A tryptophan on one of the target's helices offers a binder a broad aromatic surface, with a glutamate one turn away. The target is a TetR family transcriptional regulator from Cystobacterineae, and the binder is a nanobody, numbered sequentially along its chain. Every structure and every effect on binding here is a computed prediction, and none is measured.

Target sequence: MSRASSRPRSPATLRPFEEIRDRRRGPGLTAEDWADAALWSLEEGVDALSVERLARKLGVTKGSFYWHYEGRPALLQAALARWEHLATEEVIARLEELPTPQERLQRLLAVTFDPAPAGRLEVAIAAAAANPLIQPVVARVSRRRIDYLVSLYRALGVSAREARAWALQAYSTYVGLLHLTITSPETLRSPRERADYVKHLAKVLMPE

Starting nanobody: EVQLVESGGGLVQAGGSLRLSCVASGITLGNGPNAWYRQPPGNERDWVATIGYSFTYYADSVKGRFTVSRDNAKNTLYLQMNSLEPEDTATYYCWDNWAQIWGQGTLVTVSS

In silico complex, binder last:
């Protein structure tokens, strides 16, 4: 196989907003274009999602929106489904291009706990996770991520009985950091202190 | 081969401006977080700026003076540095989160 230890392709991410908007000049925006554009709005906070504001930013009418969706709740669900795909299946597919489970877990931990601030969408969704429209999607994403972690730990030789505990430890640590970012951002304000803590986590979360 | 190559560093007087470039090969910029860091002489590498999906972020010490941008067609990350101060003297590094790689750095010296 040609799966050497070279760097895998970057995961697909959300298309730039300008690229989505430019599709109005061709056949028009699809349901998926609306979902991707809405996901950009969620980065500002779930309450920032407004059909009228989004249509204005896209340079299209509200009428074109109602061709695809019955209203804001349907758009929100479509945006969350898009996030679910990008945050799970796309990341997993790119990690699976790495040849070994060691490299896959190492890369997952490194990109997840990177000290540079990058996860603004993840923070916005986590902050809204008690919302009844959002909670089922967050729960499903959490389950998918934990199941993938279980598979990696098992591939590294952790027993079936222990692999879930390792996966929960890793995932709970991530969720805890998101929570601290929301509720107590000054706890790890120092970039150096944060980087040192991330190095510690990467070491602790790899089995021996 | 996967590389990040910085350029545009040099000697500049306080109050001056420089634009740094970071050209990527073997990976595509523009779909994930990219960042600028700097390492002052004798000190640790410090975060400067990040460009993510829809927003840019800046360290307090550079906010209002520095601007990070990305040109997807050229696969290049930029740092526009204005109103430079001697404290900005450092080697500047480009960072890609997904590939977990650094560039080799470009030296910026700000003289008083």
């Amino acid at each position: 196989m040609s799966r050497a230890s070279s760097r895998p392709r970057s995961p697909a991410t959300l298309r730039p907003f300008e690229e989505i908007r430019d599709r109005r000049r061709g056949p028009g925006l699809t349901a998926e274009d609306w979902a991707d554009a809405a996901l950009w709005s969620l980065e500002e906070g779930v309450d920032a999602l407004s059909v009228e504001r989004l249509a204005r930013k896209l340079g299209v009418t509200k009428g074109s929106f109602y061709w695809h969706y019955e209203g804001r709740p349907a758009l929100l669900q479509a945006a969350l489904a898009r996030w679910e795909h990008l945050a799970t299946e796309e990341v997993i597919a790119r990690l699976e291009e790495l040849p070994t489970p060691q490299e896959r877990l190492q890369r997952l931990l490194a990109v997840t706990f990177d000290p540079a601030p990058a996860g603004r969408l993840e923070v916005a969704i986590a902050a809204a996770a008690a919302n009844p429209l959002i909670q089922p999607v967050v729960a499903r994403v959490s389950r998918r991520r934990i199941d993938y972690l279980v598979s990696l730990y098992r591939a590294l030789g952790v027993s079936a009985r222990e692999a879930r505990a390792w996966a929960l430890q890793a995932y709970s640590t991530y969720v805890g950091l998101l929570h601290l970012t929301i509720t107590s951002p000054e706890t790890l304000r120092s970039p150096r202190e944060r980087a040192d803590y991330v190095k510690h986590l990467a070491k602790v979360l790899m089995p021996e | 081969e996967v590389q990040l190559v910085e350029s545009g560093g040099g000697l500049v007087q306080a109050g001056g401006s420089l634009r740094l470039s970071c050209v990527a090969s073997g990976i595509t910029l523009g779909n994930g977080p990219n960042a600028w860091y700097r390492q002052p002489p004798g000190n640790e590498r410090d975060w400067v700026a990040t460009i993510g999906y829809s927003f840019t972020y800046y360290a307090d010490s550079v906010k209002g003076r520095f601007t990070v941008s990305r040109d997807n067609a050229k696969n290049t990350l930029y740092l526009q540095m204005n109103s430079l101060e001697p404290e900005d003297t450092a080697t500047y590094y480009c960072w890609d989160n997904w590939a977990q790689i650094w560039g080799q750095g470009t030296l910026v010296t700000v003289s008083s």

That tryptophan is W40, and at the start the binder's CDR2 lies against it and target E43. CDR3 meets target R94, L95, V111 and D114, while CDR1 touches target T13 and A118. Each step mutates the running best, initially this starting design, and is compared with it.

Problem. Step 1 is W98Q/A99N in CDR3. W98 packs against target R94, L95 and V111, and its backbone hydrogen-bonds to R107, which A99 only grazes. Can two polar amides serve here?

Solution. The variant underperforms by a wide margin in silico and cannot be placed reliably. Glutamine probably cannot cover the greasy patch as an indole does, though A99N may share the blame.

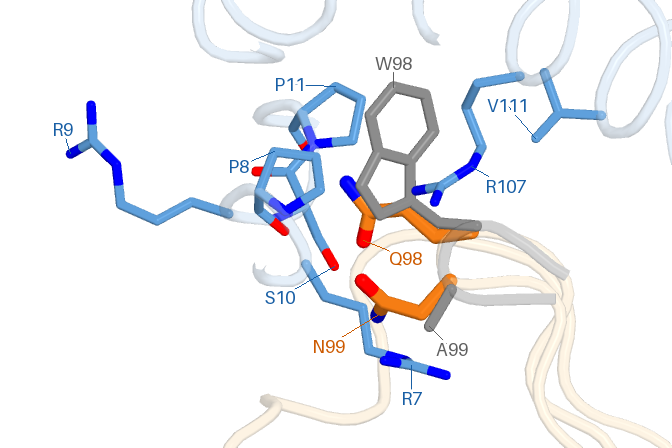
W98Q/A99N laid onto the earlier pose near target R107 and V111, with old side chains gray, new ones orange and target residues blue. Dashes in these pictures mark polar contacts in a single prediction; the discussion ignores those that don't recur across predictions.

Problem. Step 2 is T50M/F55D in CDR2. T50 brushes target A116 and P117, while F55 rests on target E43, E44 and R120. How does an aspartate fare in place of the ring?

Solution. The pair underperforms in silico, and its binding geometry is uncertain. Aspartate might pair with the arginine, but it plausibly loses more by giving up packing and facing two glutamates.

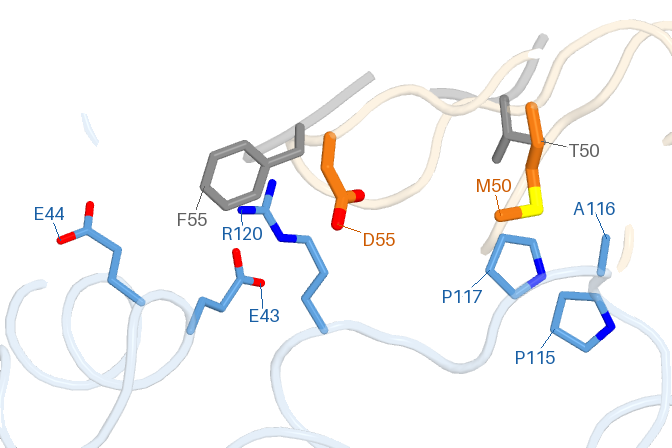
T50M/F55D with target E43, E44, P117 and R120.

Problem. Step 3 is W98H/A99Y. What if the ring against target L95 and V111 shrinks, while the alanine beside target R107 becomes aromatic?

Solution. In silico it underperforms badly, with no dependable pose. Histidine is smaller and more polar than tryptophan, and tyrosine may crowd position 99, so either could be responsible.

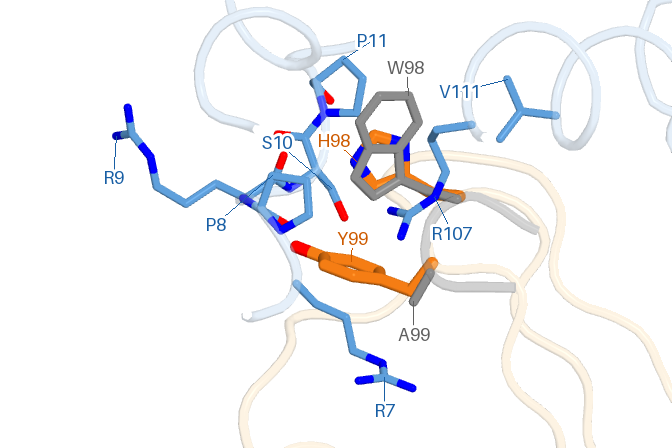
W98H/A99Y laid onto the earlier pose near target R107 and V111.

Problem. Step 4 is P33A/N97K. P33 in CDR1 sits against target A118, and N97 in CDR3 touches target V111 and hydrogen-bonds to D114. What does a lysine near that aspartate bring?

Solution. This design underperforms the running best in silico. K97 still touches both residues, but its hydrogen bond goes to the target's V111 backbone, and A33 makes no lasting contact. Losing the proline's packing and rigidity may outweigh anything lysine adds.

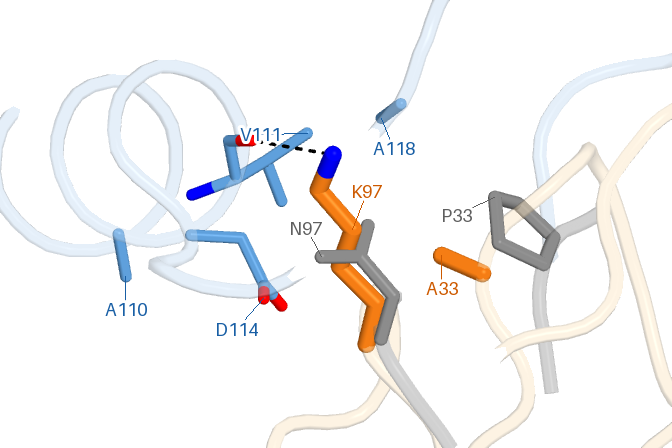
P33A/N97K with target V111, D114 and A118.

Problem. Step 5 is S54F/F55Y. S54 touches target W40 and hydrogen-bonds to E43, and F55 lies against target E43, E44 and R120. Do two neighbouring rings suit this surface?

Solution. The variant underperforms heavily in silico, and no trustworthy pose emerges. Phenylalanine cannot make serine's hydrogen bond and may be too bulky, although the added hydroxyl at 55 could also matter.

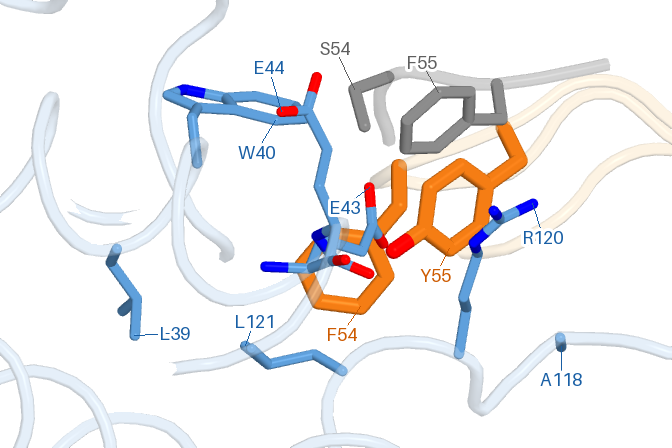
S54F/F55Y laid onto the earlier pose near target W40, E43 and R120.

Problem. Step 6 is Y53Q/S54G in CDR2. Y53 only skims target W40 and E43, while S54 contacts both. What follows from trimming the two side chains?

Solution. The result is about level in silico, and the running best stays. Q53 lightly touches target L14, W40 and L86, G54 grazes W40, and binder F55 leaves target E44 and R120. Those lost contacts, and serine's bond to E43, appear dispensable in this pose.

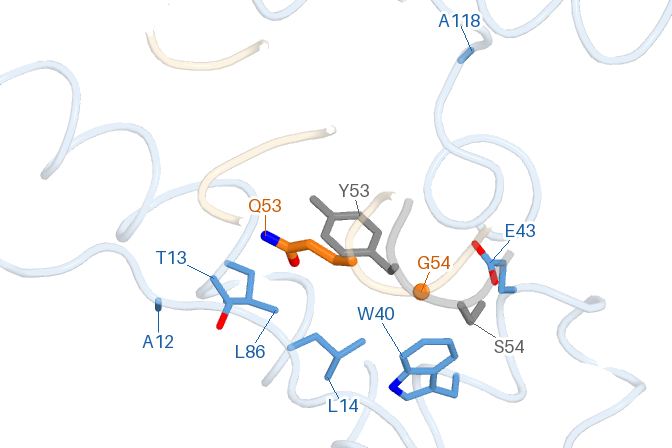
Y53Q/S54G with target L14, W40, E43 and L86.

Problem. Step 7 is Y53L/N97G. It replaces the tyrosine skimming target W40 and E43, and the asparagine bonded to target D114. What do leucine and glycine make of these places?

Solution. Together they underperform in silico. The nanobody adopts a different pose, with L53 against target V111 and G97 making no stable contact. Removing the side chain at 97 may free CDR3 from its anchor.

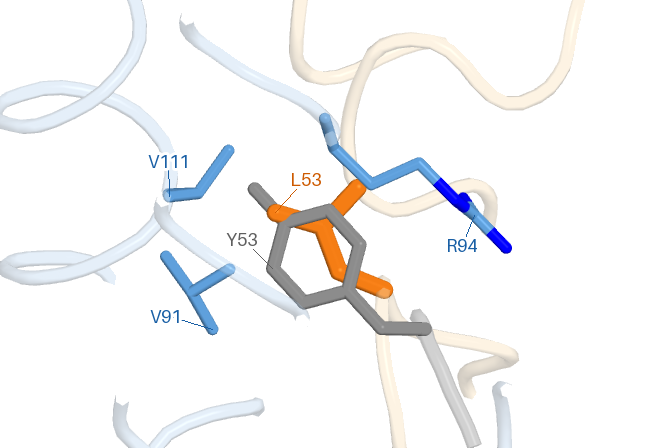
Y53L near target V91, R94 and V111, with the old binder laid onto the new pose.

Problem. Step 8 is T28L/Y57H. T28 in CDR1 has no regular partner, and Y57 in CDR2 leans on target R120. How do a leucine and a smaller ring compare?

Solution. They underperform in silico, leaving the pose in doubt. Histidine may support the arginine less well than tyrosine does, and the leucine's part is unknown.

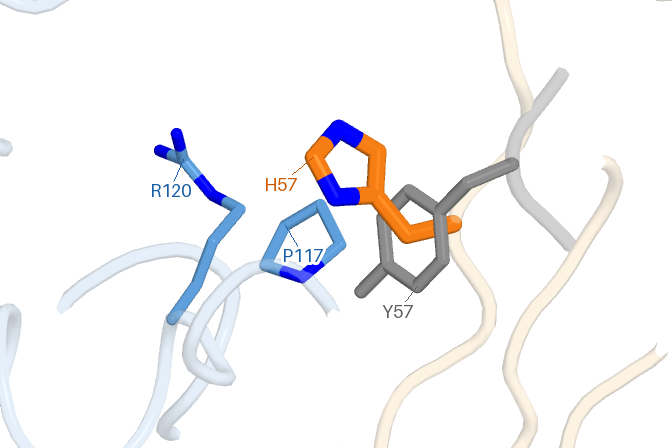
Y57H with target P117 and R120.

Problem. Step 9 is S54K/W95R. S54 contacts target W40 and E43, and binder W95 in CDR3 hydrogen-bonds to target D114. Do two positive charges suit these acidic neighbours?

Solution. The design underperforms in silico. R95 does form a salt bridge with target D114, and binder Q100 gains a hydrogen bond to it, but K54 touches W40 without bonding to E43. The new polar contacts may not repay the loss of a large ring and a compact serine.

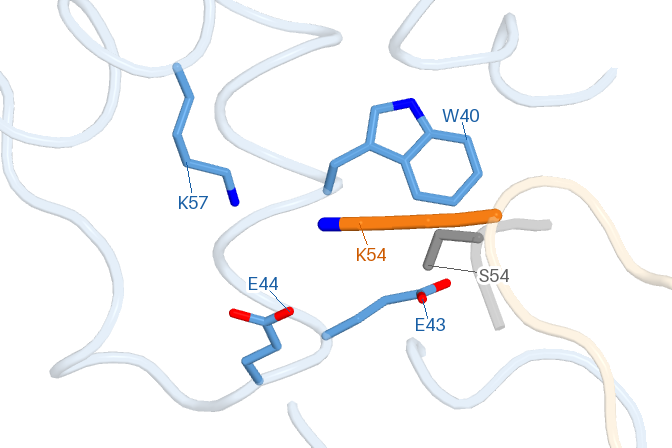
S54K with target W40, E43, E44 and K57.

Problem. Step 10 is G52Y/N97R. G52 in CDR2 has no consistent contact, while N97 meets target V111 and D114. What happens when both grow?

Solution. The variant outperforms in silico and becomes the running best. Y52 settles against target G119, and R97 hydrogen-bonds to the target backbone at V111 and A116 while packing against V111 and D114. The pose shifts: binder T50 bonds to the target's P117 backbone, S54 trades its E43 bond for contact with P16, and F55 moves from target E44 and R120 onto W40. Arginine's reach and multiple donors plausibly suit these exposed carbonyls, but the tyrosine may contribute too.

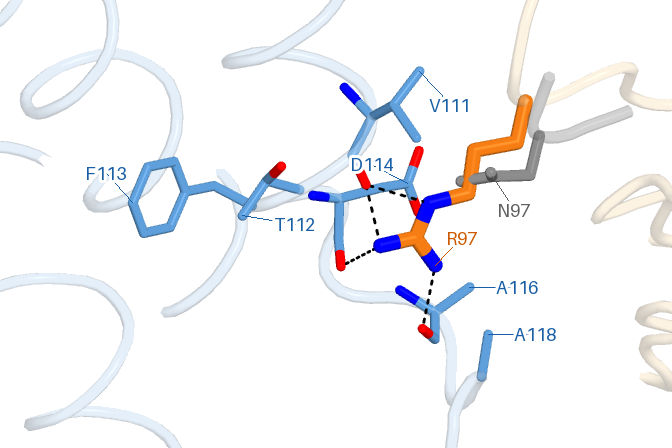
N97R with target V111, D114 and A116.

Problem. Step 11 is S54A/R97L. S54 now bonds to the target's L14 backbone and touches R15, P16 and W40, while R97 bonds to the target backbone at V111 and A116. Can nonpolar side chains stand in?

Solution. They underperform the new running best severely in silico. A54 still touches target P16 and W40, and L97 still touches V111 and D114, but the hydrogen bonds vanish and binder P33 leaves target A118. Packing alone seems insufficient for this pair of positions.

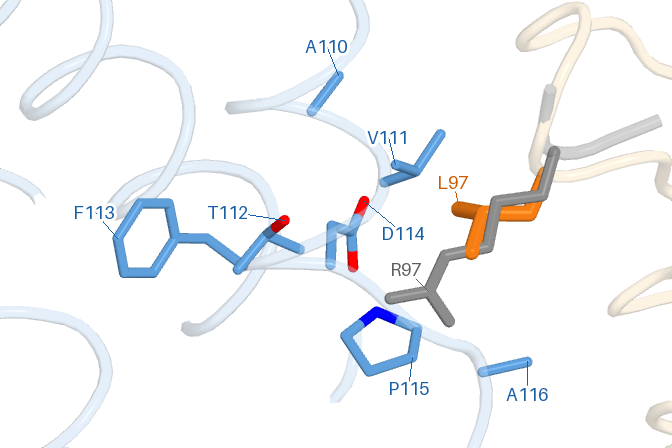
R97L with target V111, D114 and A116.

Problem. Step 12 is S54E/F55E. S54 holds the target's L14 backbone, and F55 nestles among target L14, W40, E43 and L121. How are two glutamates received?

Solution. In silico this variant underperforms by a long way and finds no convincing pose. Carboxylates in a largely hydrophobic patch would be costly to strip of water, and target E43 would probably repel them.

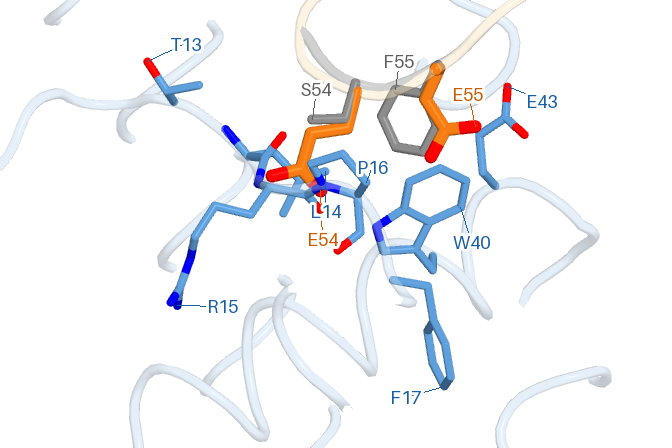
S54E/F55E laid onto the earlier pose near target L14, W40 and E43.

Problem. Step 13 is L29I/A99R. L29 in CDR1 just reaches target R94, and A99 just reaches target R107. How much do such marginal positions matter?

Solution. The pair underperforms sharply in silico, and its placement is unreliable. Such light contacts hardly explain it. Repulsion from target R107 is possible, but asparagine and tyrosine at 99 also accompany large losses, so bulk may be the common problem.

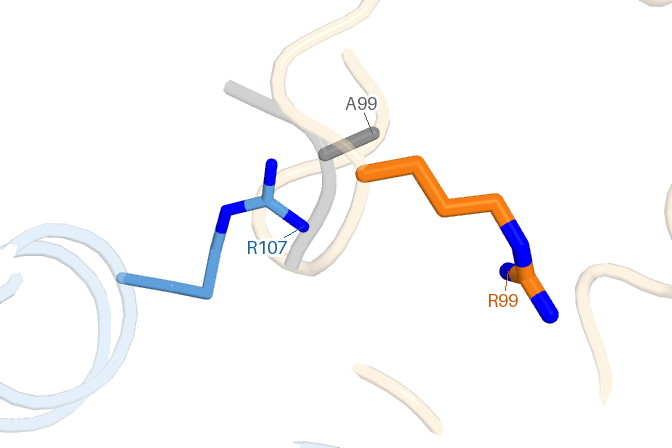
A99R with target R107.

Problem. Step 14 is Y53F/S54R. Y53 now packs against target L86 and bonds to its backbone, while S54 bonds to the target's L14 backbone. What comes of removing both hydroxyls and adding a charge?

Solution. The mutations underperform in silico. F53 moves onto target L14 and W40, and R54 touches W40 but lies near the like charge of target K57. Binder N31 and Y57 gain contacts while T50 and W98 lose some. Charge repulsion and the lost bond at 54 are plausible costs.

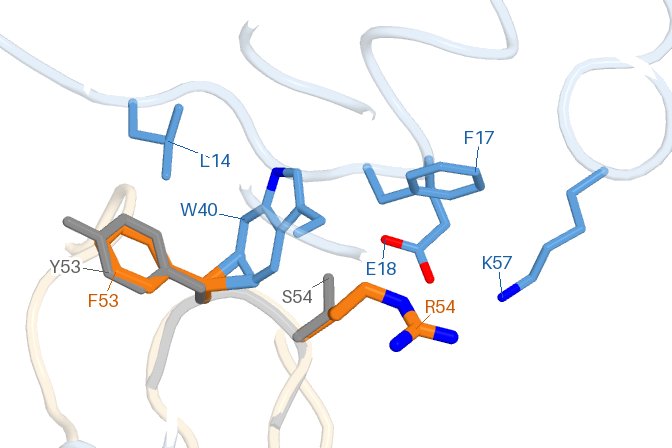
Y53F/S54R near target L14, W40 and K57, with the old binder laid onto the new pose.

Problem. Step 15 is L29D/R97W. L29 grazes target R94, and R97 bonds to the target backbone at V111 and A116. Can an aspartate and an indole take over?

Solution. This combination underperforms in silico. D29 finds no steady partner, and W97 keeps the bond to target V111 but not to A116. Binder W98 gains target V91, while P33, T50 and W95 lose contacts. With only one donor, tryptophan probably cannot bridge the loop as arginine does.

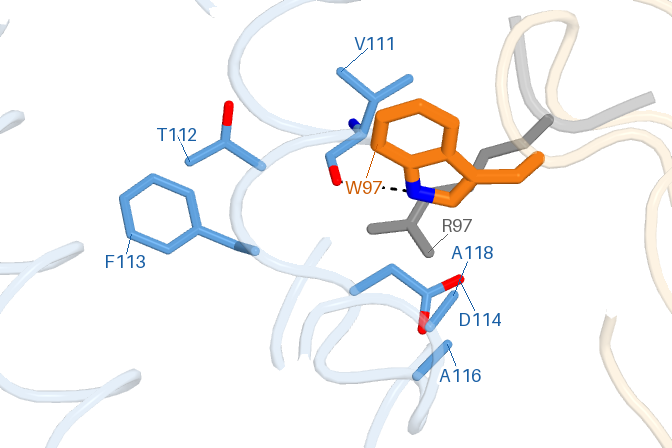
R97W with target V111, D114 and A116.

Problem. Step 16 is N31L/R97W. N31 in CDR1 hydrogen-bonds to the target's A12 backbone, and R97 bridges target V111 and A116. How does tryptophan fare with this partner?

Solution. The design underperforms drastically in silico, without a credible pose. The loss exceeds that of step 15, which suggests that N31's hydrogen bond matters, since leucine's side chain cannot make it.

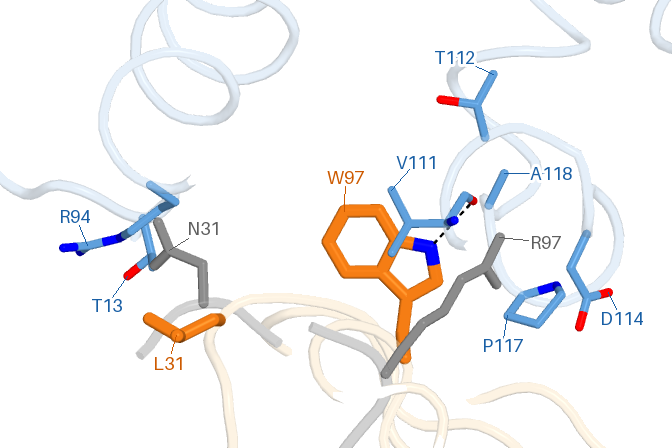
N31L/R97W with target T13, V111 and D114.

Problem. Step 17 is T28D/Y53L. T28 brushes target R94, and Y53 packs against and bonds to target L86. What do an acid and an aliphatic side chain do here?

Solution. They outperform the running best in silico and are kept. D28 hydrogen-bonds through its backbone to target R94, and L53 packs between target L14 and L86. Binder N31 and Y57 gain packing on target T13 and P117, while T50, S54 and W95 each lose a contact. Leucine plausibly fits its hydrophobic neighbours, and aspartate may suit the nearby arginine, though neither is tested alone. Y53L also appears in step 7, so its value may depend on the pose and on residue 97.

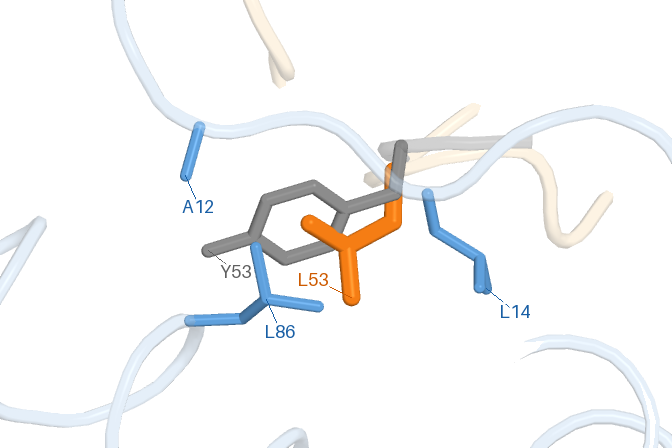
Y53L with target A12, L14 and L86.

The overall best carries T28D/G52Y/Y53L/N97R. It far outperforms the starting design in silico, and its predicted interface is moderately confident.

Final nanobody: EVQLVESGGGLVQAGGSLRLSCVASGIDLGNGPNAWYRQPPGNERDWVATIYLSFTYYADSVKGRFTVSRDNAKNTLYLQMNSLEPEDTATYYCWDRWAQIWGQGTLVTVSS

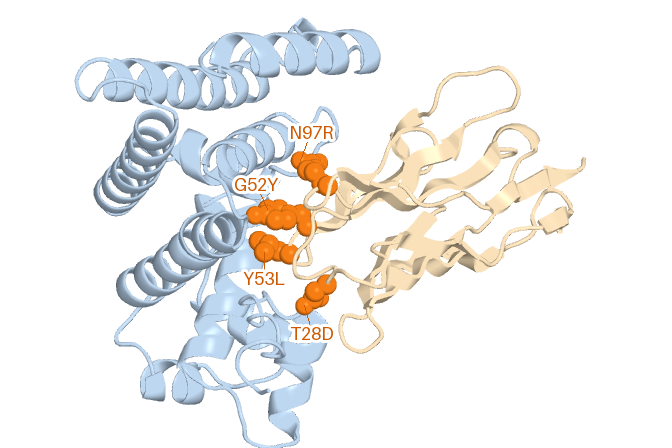
The whole final complex, with the target pale blue, the binder pale orange and side chains that differ from the start as orange spheres.

What does this target want? Because the mutations come in pairs, each preference is an inference. In CDR3, the predictions favor arginine at 97, bonding to the target backbone at V111 and A116 and forming a salt bridge with D114. They also favor tryptophan at 98, covering target R94, L95, R107 and V111, followed by a small residue at 99.

In CDR2, they favor leucine at 53 between target L14 and L86, serine at 54 bonding to the L14 backbone, and phenylalanine at 55 against W40 and L121. Tyrosines at 52 and 57 line the target loop around A118. In CDR1, D28 meets target R94, N31 bonds to the A12 backbone, and P33 rests on A118.

The predictions disfavor bulk or charge at 54, acids at 55, smaller polar residues at 98, larger ones at 99, and any trade of the backbone-bonding side chains at 31 and 97 for hydrophobic bulk.